Client: The target is the HTH arsR-type domain-containing protein from Ktedonospora formicarum: MDRAARQLKALADPVRLHLLQILAQVHGTLCVSEVVKRCTLTQPTISWHLRILREVGLVGVTKQGRYAYYHVKAETLAQVRHQLLLLEQETQRVLENPS

The starting antibody Fv, with heavy (HC) and light (LC) chains each numbered sequentially, is: VH: EVQLQESGPSLVKPSQTLSLTCSVTGDSVTNYDYSWIRKFPGNKLEYMGYIDEEGDTSYHPSLKSRISITRDTSKNQYYLQLNSVTTEDTATYYCARDGPFYWGQGTSVTVSS VL: DIVLTQSPATLSVTPGDSVSLSCRASQSVRKFLHWYQQKSHESPRLLIKYATESVSGIPSRFSGSGSGTDFTLSINSVETEDFGMYFCQQDFSNPSTFGGGTKLEIK

The predicted pose of the binder on its target:
């Protein structure tokens, strides 16, 4: 519950959703200087938001030289989706079997 | 626009510690990689190391035993400390941001008795 | 360490000539190769980043090409203010390294 809440808080931001979309649409990984070319944000702003996403496991990072390359962690997205699915299923079970 | 300015002694005796300061204006020292580069007599450039946005450092392997790069975010400065200097450390020292895409003006340091 | 070998060591030209400076890496640095100019008593100035990308404020006569291990800086119609040292630098692999430089002299 606490982990899922932190992940949902990280997703509840239009900038971070946009960054996830940018990362998800490319084959491979992007460093921050490449993300800058795909949006209107500054490099420090992008770095700050990517750190938030990394801290909750929504993105992974790989270092090469001084460059940090980011990718979306689909497993973490699936974990968040699964928590929402469990709530939906419990709601449906209760509705189908009133007491 | 970012501006970088080195300061420190121009003369250091062998076996002492060289300490330099880079004052950063126009950007936060936490926003990019900040580095130290030196140019030896004879035009050879050496990338000494950097401190990244999170404060983690990476150093040239030949310097790792005697180099330290630190920062003070409240002053928007970062620092070079090079221990146990010899005459071979005589160089012009530059602070720089990014690749190093932005360079300070440089400060000449002579190591001599 | 990745070694960058610049050639020629010295290049003498007449203003108006077009020239190419070579930088060869001992192993692939992909696009992570940058070019700098340094005139006497000045700090290095970035000319080209990421092998081919132009830099704001740099005259268009400077261009870069290459990827992997072989890189070229081209100067179309050299001007008298272009003389000085030219360095390539890679930041793909730590430690970052510089080439030994090419001196561009005006005849």
């Amino acid at each position: 519950m606490d982990r899922a809440a932190r992940q949902l808080k990280a997703l509840a931001d239009p900038v971070r959703l946009h960054l996830l979309q940018i990362l998800a649409q490319v084959h491979g990984t992007l460093c921050v200087s490449e993300v800058v070319k795909r949006c209107t944000l500054t490099q420090p702003t992008i770095s700050w938001h990517l750190r938030i996403l990394r801290e909750v496991g929504l993105v992974g990072v790989t270092k090469q030289g001084r460059y940090a390359y980011y990718h979306v962690k689909a497993e973490t997205l699936a974990q968040v989706r699964h928590q929402l699915l469990l709530l939906e299923q419990e709601t449906q079970r209760v509705l189908e079997n009133p007491s | 626009e970012v501006q970088l300015q080195e300061s420190g002694p121009s003369l250091v005796k062998p076996s002492q510690t060289l300490s330099l300061t880079c004052s950063v204006t126009g950007d936060s020292v936490t926003n990019y990689d900040y580095s130290w580069i030196r140019k030896f007599p004879g035009n050879k450039l050496e990338y000494m190391g950097y401190i990244d946005e999170e404060g983690d450092t990476s150093y040239h392997p030949s310097l790792k035993s005697r180099i330290s790069i630190t920062r003070d975010t409240s002053k928007n400065q970062y620092y070079l400390q090079l221990n146990s200097v010899t005459t071979e450390d005589t160089a012009t020292y530059y602070c720089a941001r990014d690749g190093p895409f932005y360079w300070g003006q440089g400060t000449s340091v002579t190591v001599s008795s | 360490d990745i070694v960058l070998t610049q050639s020629p060591a010295t290049l003498s030209v007449t203003p108006g000539d077009s020239v190419s400076l070579s930088c060869r890496a001992s192993q692939s640095v992909r696009k992570f190769l940058h070019w700098y100019q340094q005139k006497s008593h000045e700090s290095p100035r970035l000319l080209i980043k990421y092998a081919t990308e132009s830099v704001s404020g740099i005259p268009s006569r400077f261009s870069g090409s290459g990827s992997g291990t072989d890189f070229t800086l081209s100067i179309n119609s050299v001007e008298t203010e272009d003389f000085g040292m030219y360095f390539c630098q890679q930041d793909f692999s730590n430690p970052s390294t510089f080439g030994g430089g090419t001196k561009l002299e005006i005849k």

Consultant: Every structure and binding change here is a computed prediction, not a measurement.

Client: The first step is HC Y50L, in CDR-H2, where the tyrosine packs against target R66. How does the variant stack up against the starting design?

Consultant: Far behind it in predicted binding. No reliable pose emerges. Leucine probably cannot replace the flat aromatic face that suits an arginine.

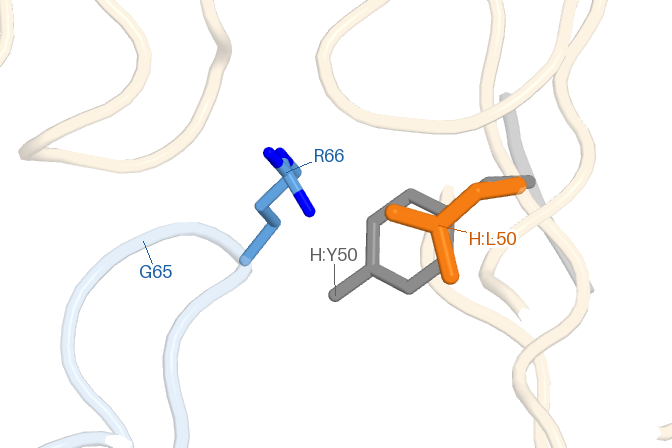
HC Y50L beside target G65 and R66, with the old side chain gray, the new one orange and target residues blue. In every panel, a dashed line is a polar contact in that particular model; the description keeps to bonds found in a majority of the models.

Client: LC K31, in CDR-L1, forms a salt bridge with target E34 but sits near the like charge of target K37. Is LC K31P a stronger binder?

Consultant: No, it is predicted to be much weaker, and its placement is uncertain. Proline removes the repulsion but also the salt bridge, and may distort the loop.

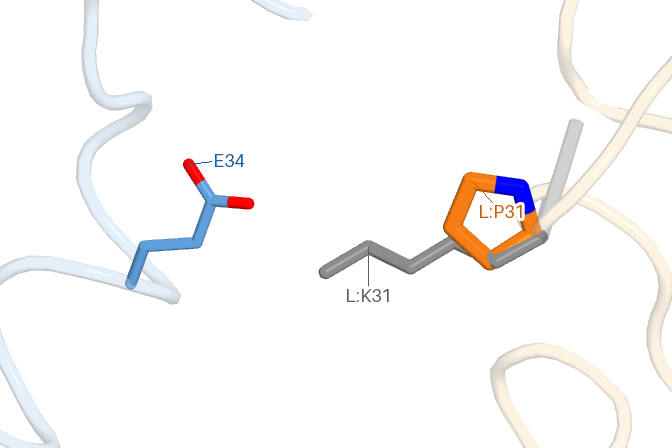
LC K31P overlaid on the incumbent's pose, with target E34.

Client: Take HC Y32H, HC F101Q and LC N94S together. HC Y32 rests against target Q43 and P44, and HC F101 grazes target R66. LC N94 packs against target G65 and hydrogen-bonds to its backbone. Verdict?

Consultant: Strongly detrimental in the prediction, with no dependable pose. Smaller side chains may loosen these contacts, but no single substitution can be blamed.

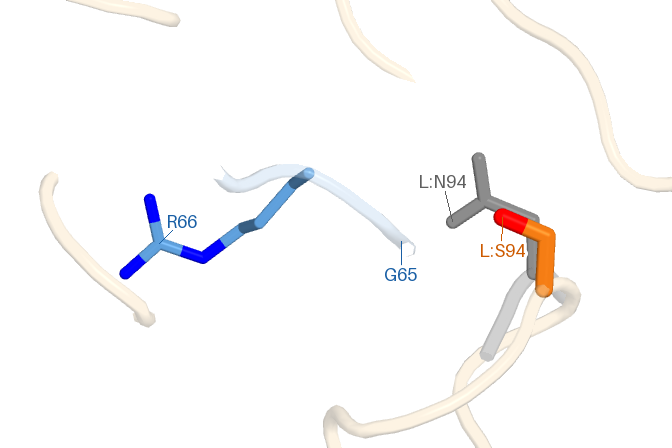
LC N94S overlaid on the incumbent's pose, with target G65 and R66.

Client: HC D33 forms a salt bridge with target R66, HC G99 just brushes that arginine, and LC N94 holds target G65. Would HC D33K, HC G99L and LC N94L together be preferred over the incumbent?

Consultant: No, the incumbent is expected to bind far better. The variant has no convincing pose. Lysine facing arginine is an obvious suspect, though the leucines could also crowd the site or cost a hydrogen bond.

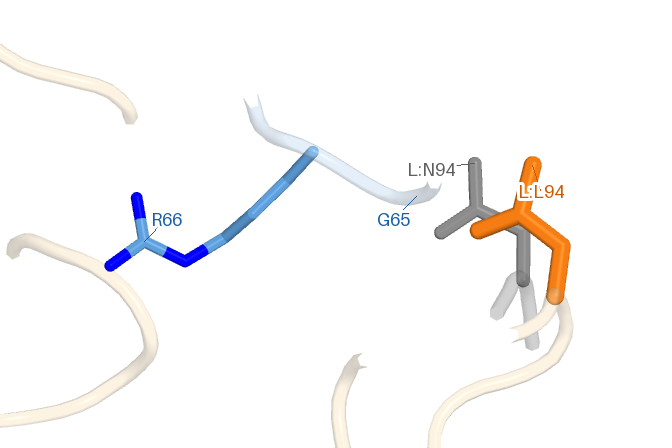
LC N94L overlaid on the incumbent's pose, with target G65 and R66.

Client: LC Y50, in CDR-L2, packs against target Y67 and hydrogen-bonds to it. What's the binding verdict on LC Y50W?

Consultant: Indifferent: no real predicted change, so the incumbent stays. Tryptophan keeps the hydrogen bond but trades packing on Y67 for packing on target S33 and K37, apparently an even exchange.

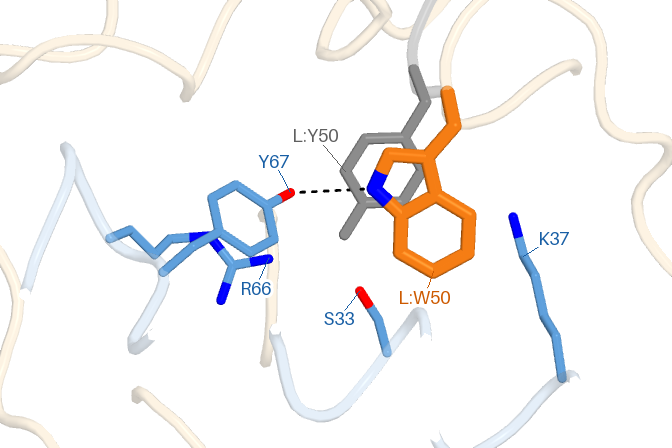
LC Y50W with target S33, K37, R66 and Y67.

Client: LC S93, in CDR-L3, makes only glancing contact with target Q64 and G65. How does LC S93L stack up against the incumbent?

Consultant: Far behind in modelled binding, with no trustworthy pose. The old contacts hardly explain that. Perhaps a bulky hydrophobic group fits poorly at this polar edge.

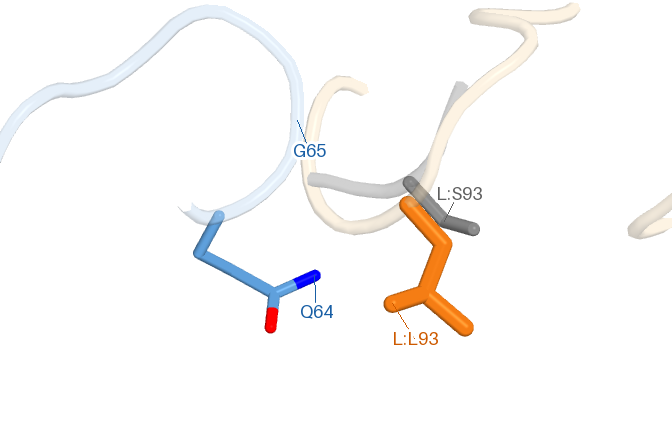
LC S93L overlaid on the incumbent's pose, with target Q64 and G65.

Client: Back to HC Y50, the ring against target R66. Is HC Y50K a stronger binder?

Consultant: No, it is predicted to be far weaker, and the complex is unresolved. Like leucine, lysine lacks the ring, and its positive charge may also repel R66.

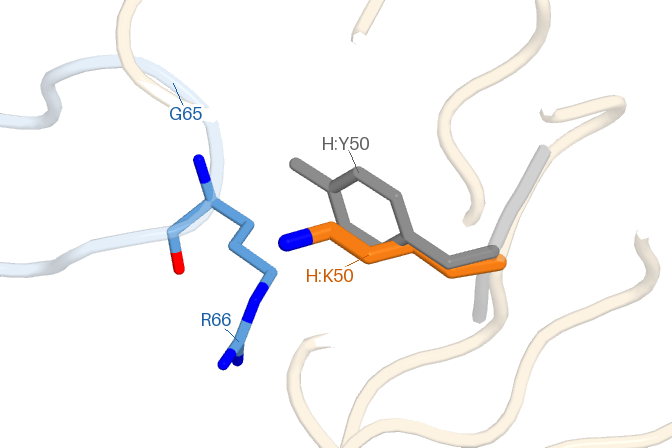
HC Y50K overlaid on the incumbent's pose, with target G65 and R66.

Client: HC Y32 lies against target Q43 and P44, HC D98 in CDR-H3 pairs with target R66, and LC N94 bonds to target G65. Verdict on HC Y32F, HC D98S and LC N94S combined?

Consultant: Heavily detrimental, as computed, with no firm pose. Losing the salt bridge is a plausible cause, but the other substitutions may contribute.

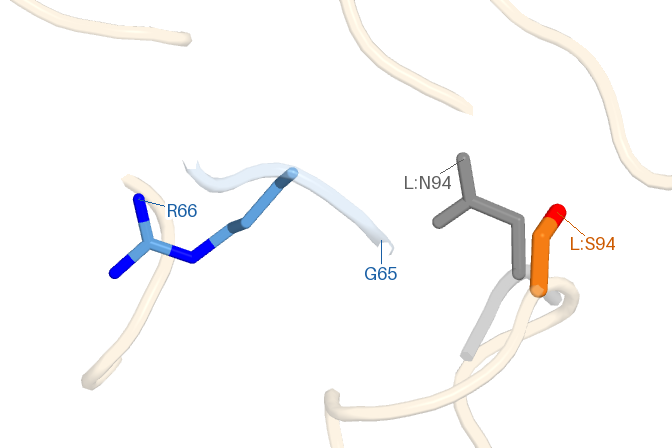
LC N94S overlaid on the incumbent's pose, with target G65 and R66.

Client: HC F101 skims target R66, and LC F32 packs against target Y67. LC F92 leans on target Q64, while its backbone hydrogen-bonds to Q64 and G65. Would HC F101Y, LC F32R and LC F92W together be preferred?

Consultant: No, the prediction strongly favors the incumbent, and the variant's contacts are uncertain. Arginine may be a poor substitute for the ring against Y67, or tryptophan may displace those backbone bonds.

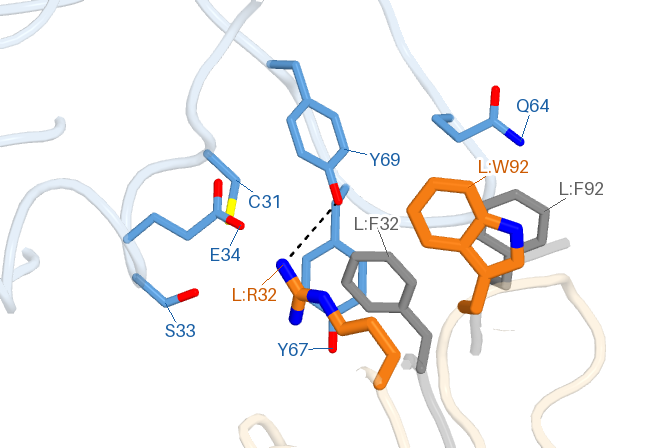
LC F32R and LC F92W with target residues including E34, Q64, Y67 and Y69.

Client: What's the binding verdict on HC Y50G, which removes the side chain lying against target R66?

Consultant: Unfavorable: much weaker predicted binding, and no credible pose. Leucine, lysine and glycine differ widely yet all fare badly, which suggests that losing the tyrosine itself is the problem.

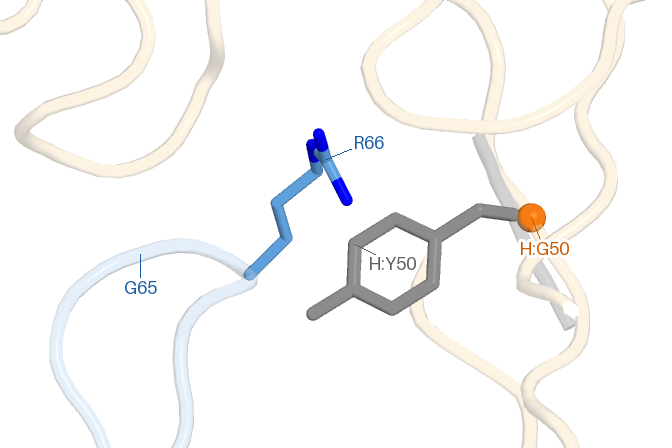
HC Y50G overlaid on the incumbent's pose, with target G65 and R66.

Client: HC Y50, LC F32 and LC N94 contact target R66, Y67 and G65, respectively. How does a variant with HC Y50H, LC F32V and LC N94E stack up?

Consultant: Far behind in the prediction, without a settled pose. Shrinking both aromatics and changing the hydrogen-bonding partner probably weakens the grip on this stretch. Histidine's own effect cannot be separated out.

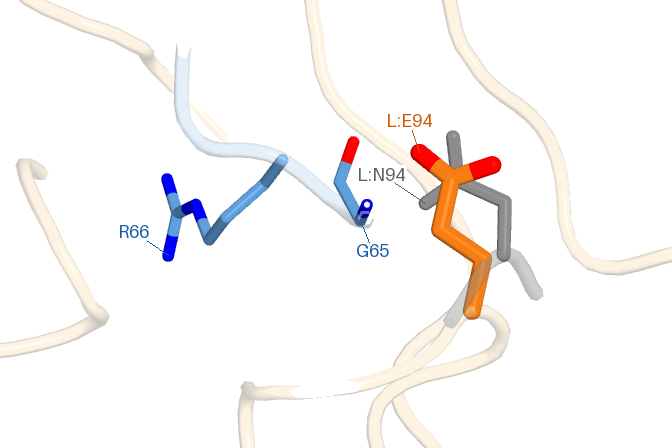
LC N94E with target G65 and R66.

Client: HC Y32 touches target Q43 and P44, LC Y50 engages target Y67, and LC E53 forms a salt bridge with target K37. Do HC Y32Q, LC Y50V and LC E53W make a stronger binder?

Consultant: No, a much weaker one is predicted, with no reliable placement. Removing two rings and a charge pair together likely costs too much.

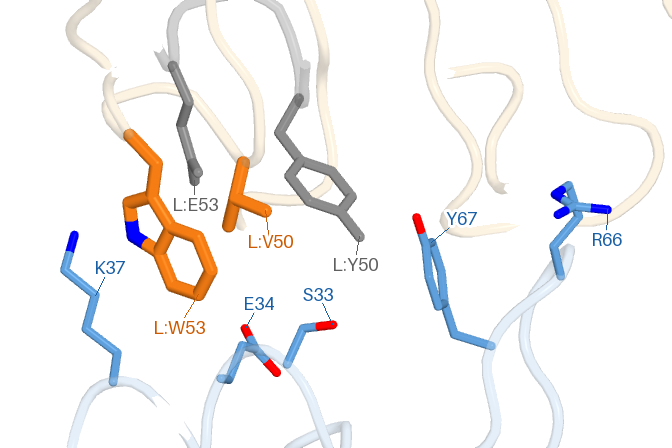
LC E53W and LC Y50V with target residues including K37 and Y67.

Client: Again LC S93, with its slight contact to target Q64 and G65. Verdict on LC S93D?

Consultant: Beneficial in the prediction, so it becomes the incumbent. Aspartate gains a hydrogen bond to Q64. Given leucine's result, this spot seems to suit a short polar side chain.

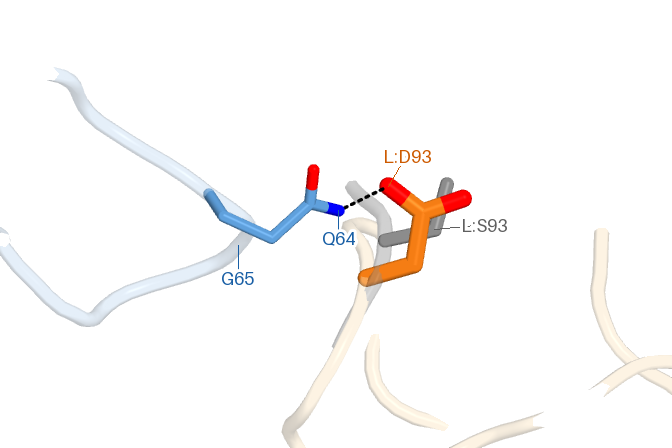
LC S93D with target Q64 and G65.

Client: HC Y34, in CDR-H1, has no consistent target contact. Would HC Y34W be preferred over the incumbent?

Consultant: No; neither is predicted to bind better, so only LC S93D carries forward. Tryptophan makes no lasting contact either. HC D33 gains packing against target R66 while LC D91 loses it, and these shifts may cancel.

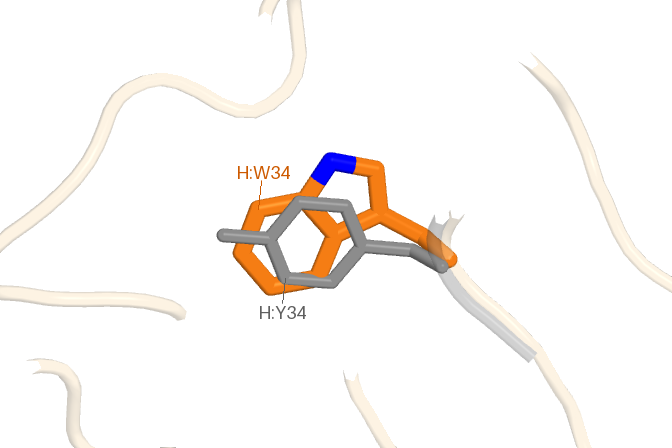
HC Y34W, with no target residue close enough to be drawn.

Client: HC N31 rests against target P44, HC P100 has no regular target contact, and LC Y50 packs against and bonds to target Y67. What's the binding verdict on HC N31D, HC P100G and LC Y50W together?

Consultant: Favorable: stronger predicted binding, making this the incumbent. HC D31 still touches P44, and HC G100 stays off the target. LC W50 now packs against target S33, K37 and Y67, keeping the hydrogen bond. HC D98 gains a backbone hydrogen bond with target R66, while HC E54 loses its salt bridge to target R54.

Glycine may let CDR-H3 settle, and extra negative charge may suit this basic surface. LC Y50W alone was neutral earlier, and no substitution here can take individual credit.

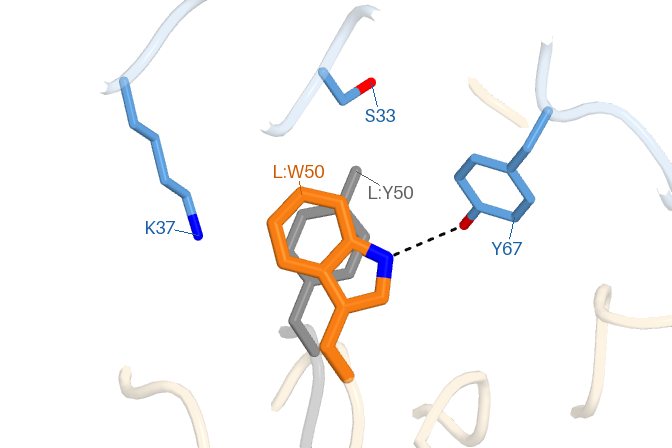
LC Y50W with target S33, K37 and Y67.

Client: Which design is best overall?

Consultant: This one, carrying HC N31D, HC P100G, LC Y50W and LC S93D: VH: EVQLQESGPSLVKPSQTLSLTCSVTGDSVTDYDYSWIRKFPGNKLEYMGYIDEEGDTSYHPSLKSRISITRDTSKNQYYLQLNSVTTEDTATYYCARDGGFYWGQGTSVTVSS VL: DIVLTQSPATLSVTPGDSVSLSCRASQSVRKFLHWYQQKSHESPRLLIKWATESVSGIPSRFSGSGSGTDFTLSINSVETEDFGMYFCQQDFDNPSTFGGGTKLEIK

It is predicted to bind far better than the start, with moderate confidence in the interface. HC E54 now pairs with target R51, and HC Y50 also hydrogen-bonds to the backbone of target G65. The bond from LC D93 to target Q64 is not evident in this model, so that explanation stays tentative.

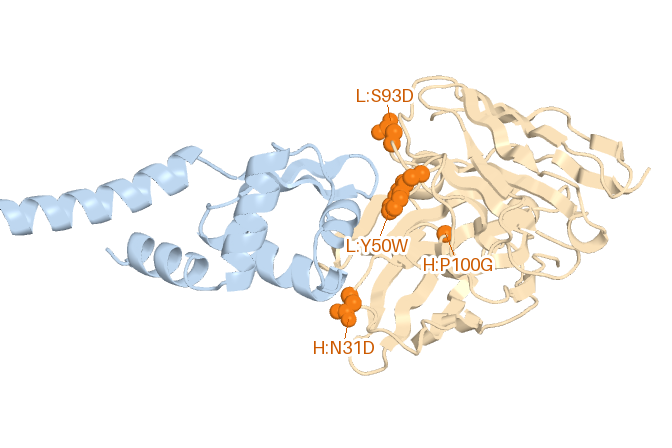
The final complex, target pale blue and binder pale orange, with side chains that differ from the start as orange spheres.

Client: What does this target want from a binder?

Consultant: The predictions favor a close grip on the target's G65–R66 loop and the flanking strand residues Q64 and Y67. R66 takes carboxylates at HC D33, HC D98 and LC D91, plus the ring of HC Y50. Y67 takes aromatics, LC F32 and tyrosine or tryptophan at LC 50. Q64 and G65 take hydrogen bonds from the backbone of LC F92, helped at G65 by LC N94, with aspartate favored at LC 93.

Around that core, the models keep HC Y32 against target Q43 and P44, and complementary charges: HC D52 with target K63, HC E54 with target R51, LC E53 with target K37, and LC K31 with target E34.

They disfavor replacing HC Y50, proline at LC 31 and leucine at LC 93. Positive charge near target R66, lost salt bridges and changes to LC N94 also look risky, though that evidence comes from steps that alter several things at once.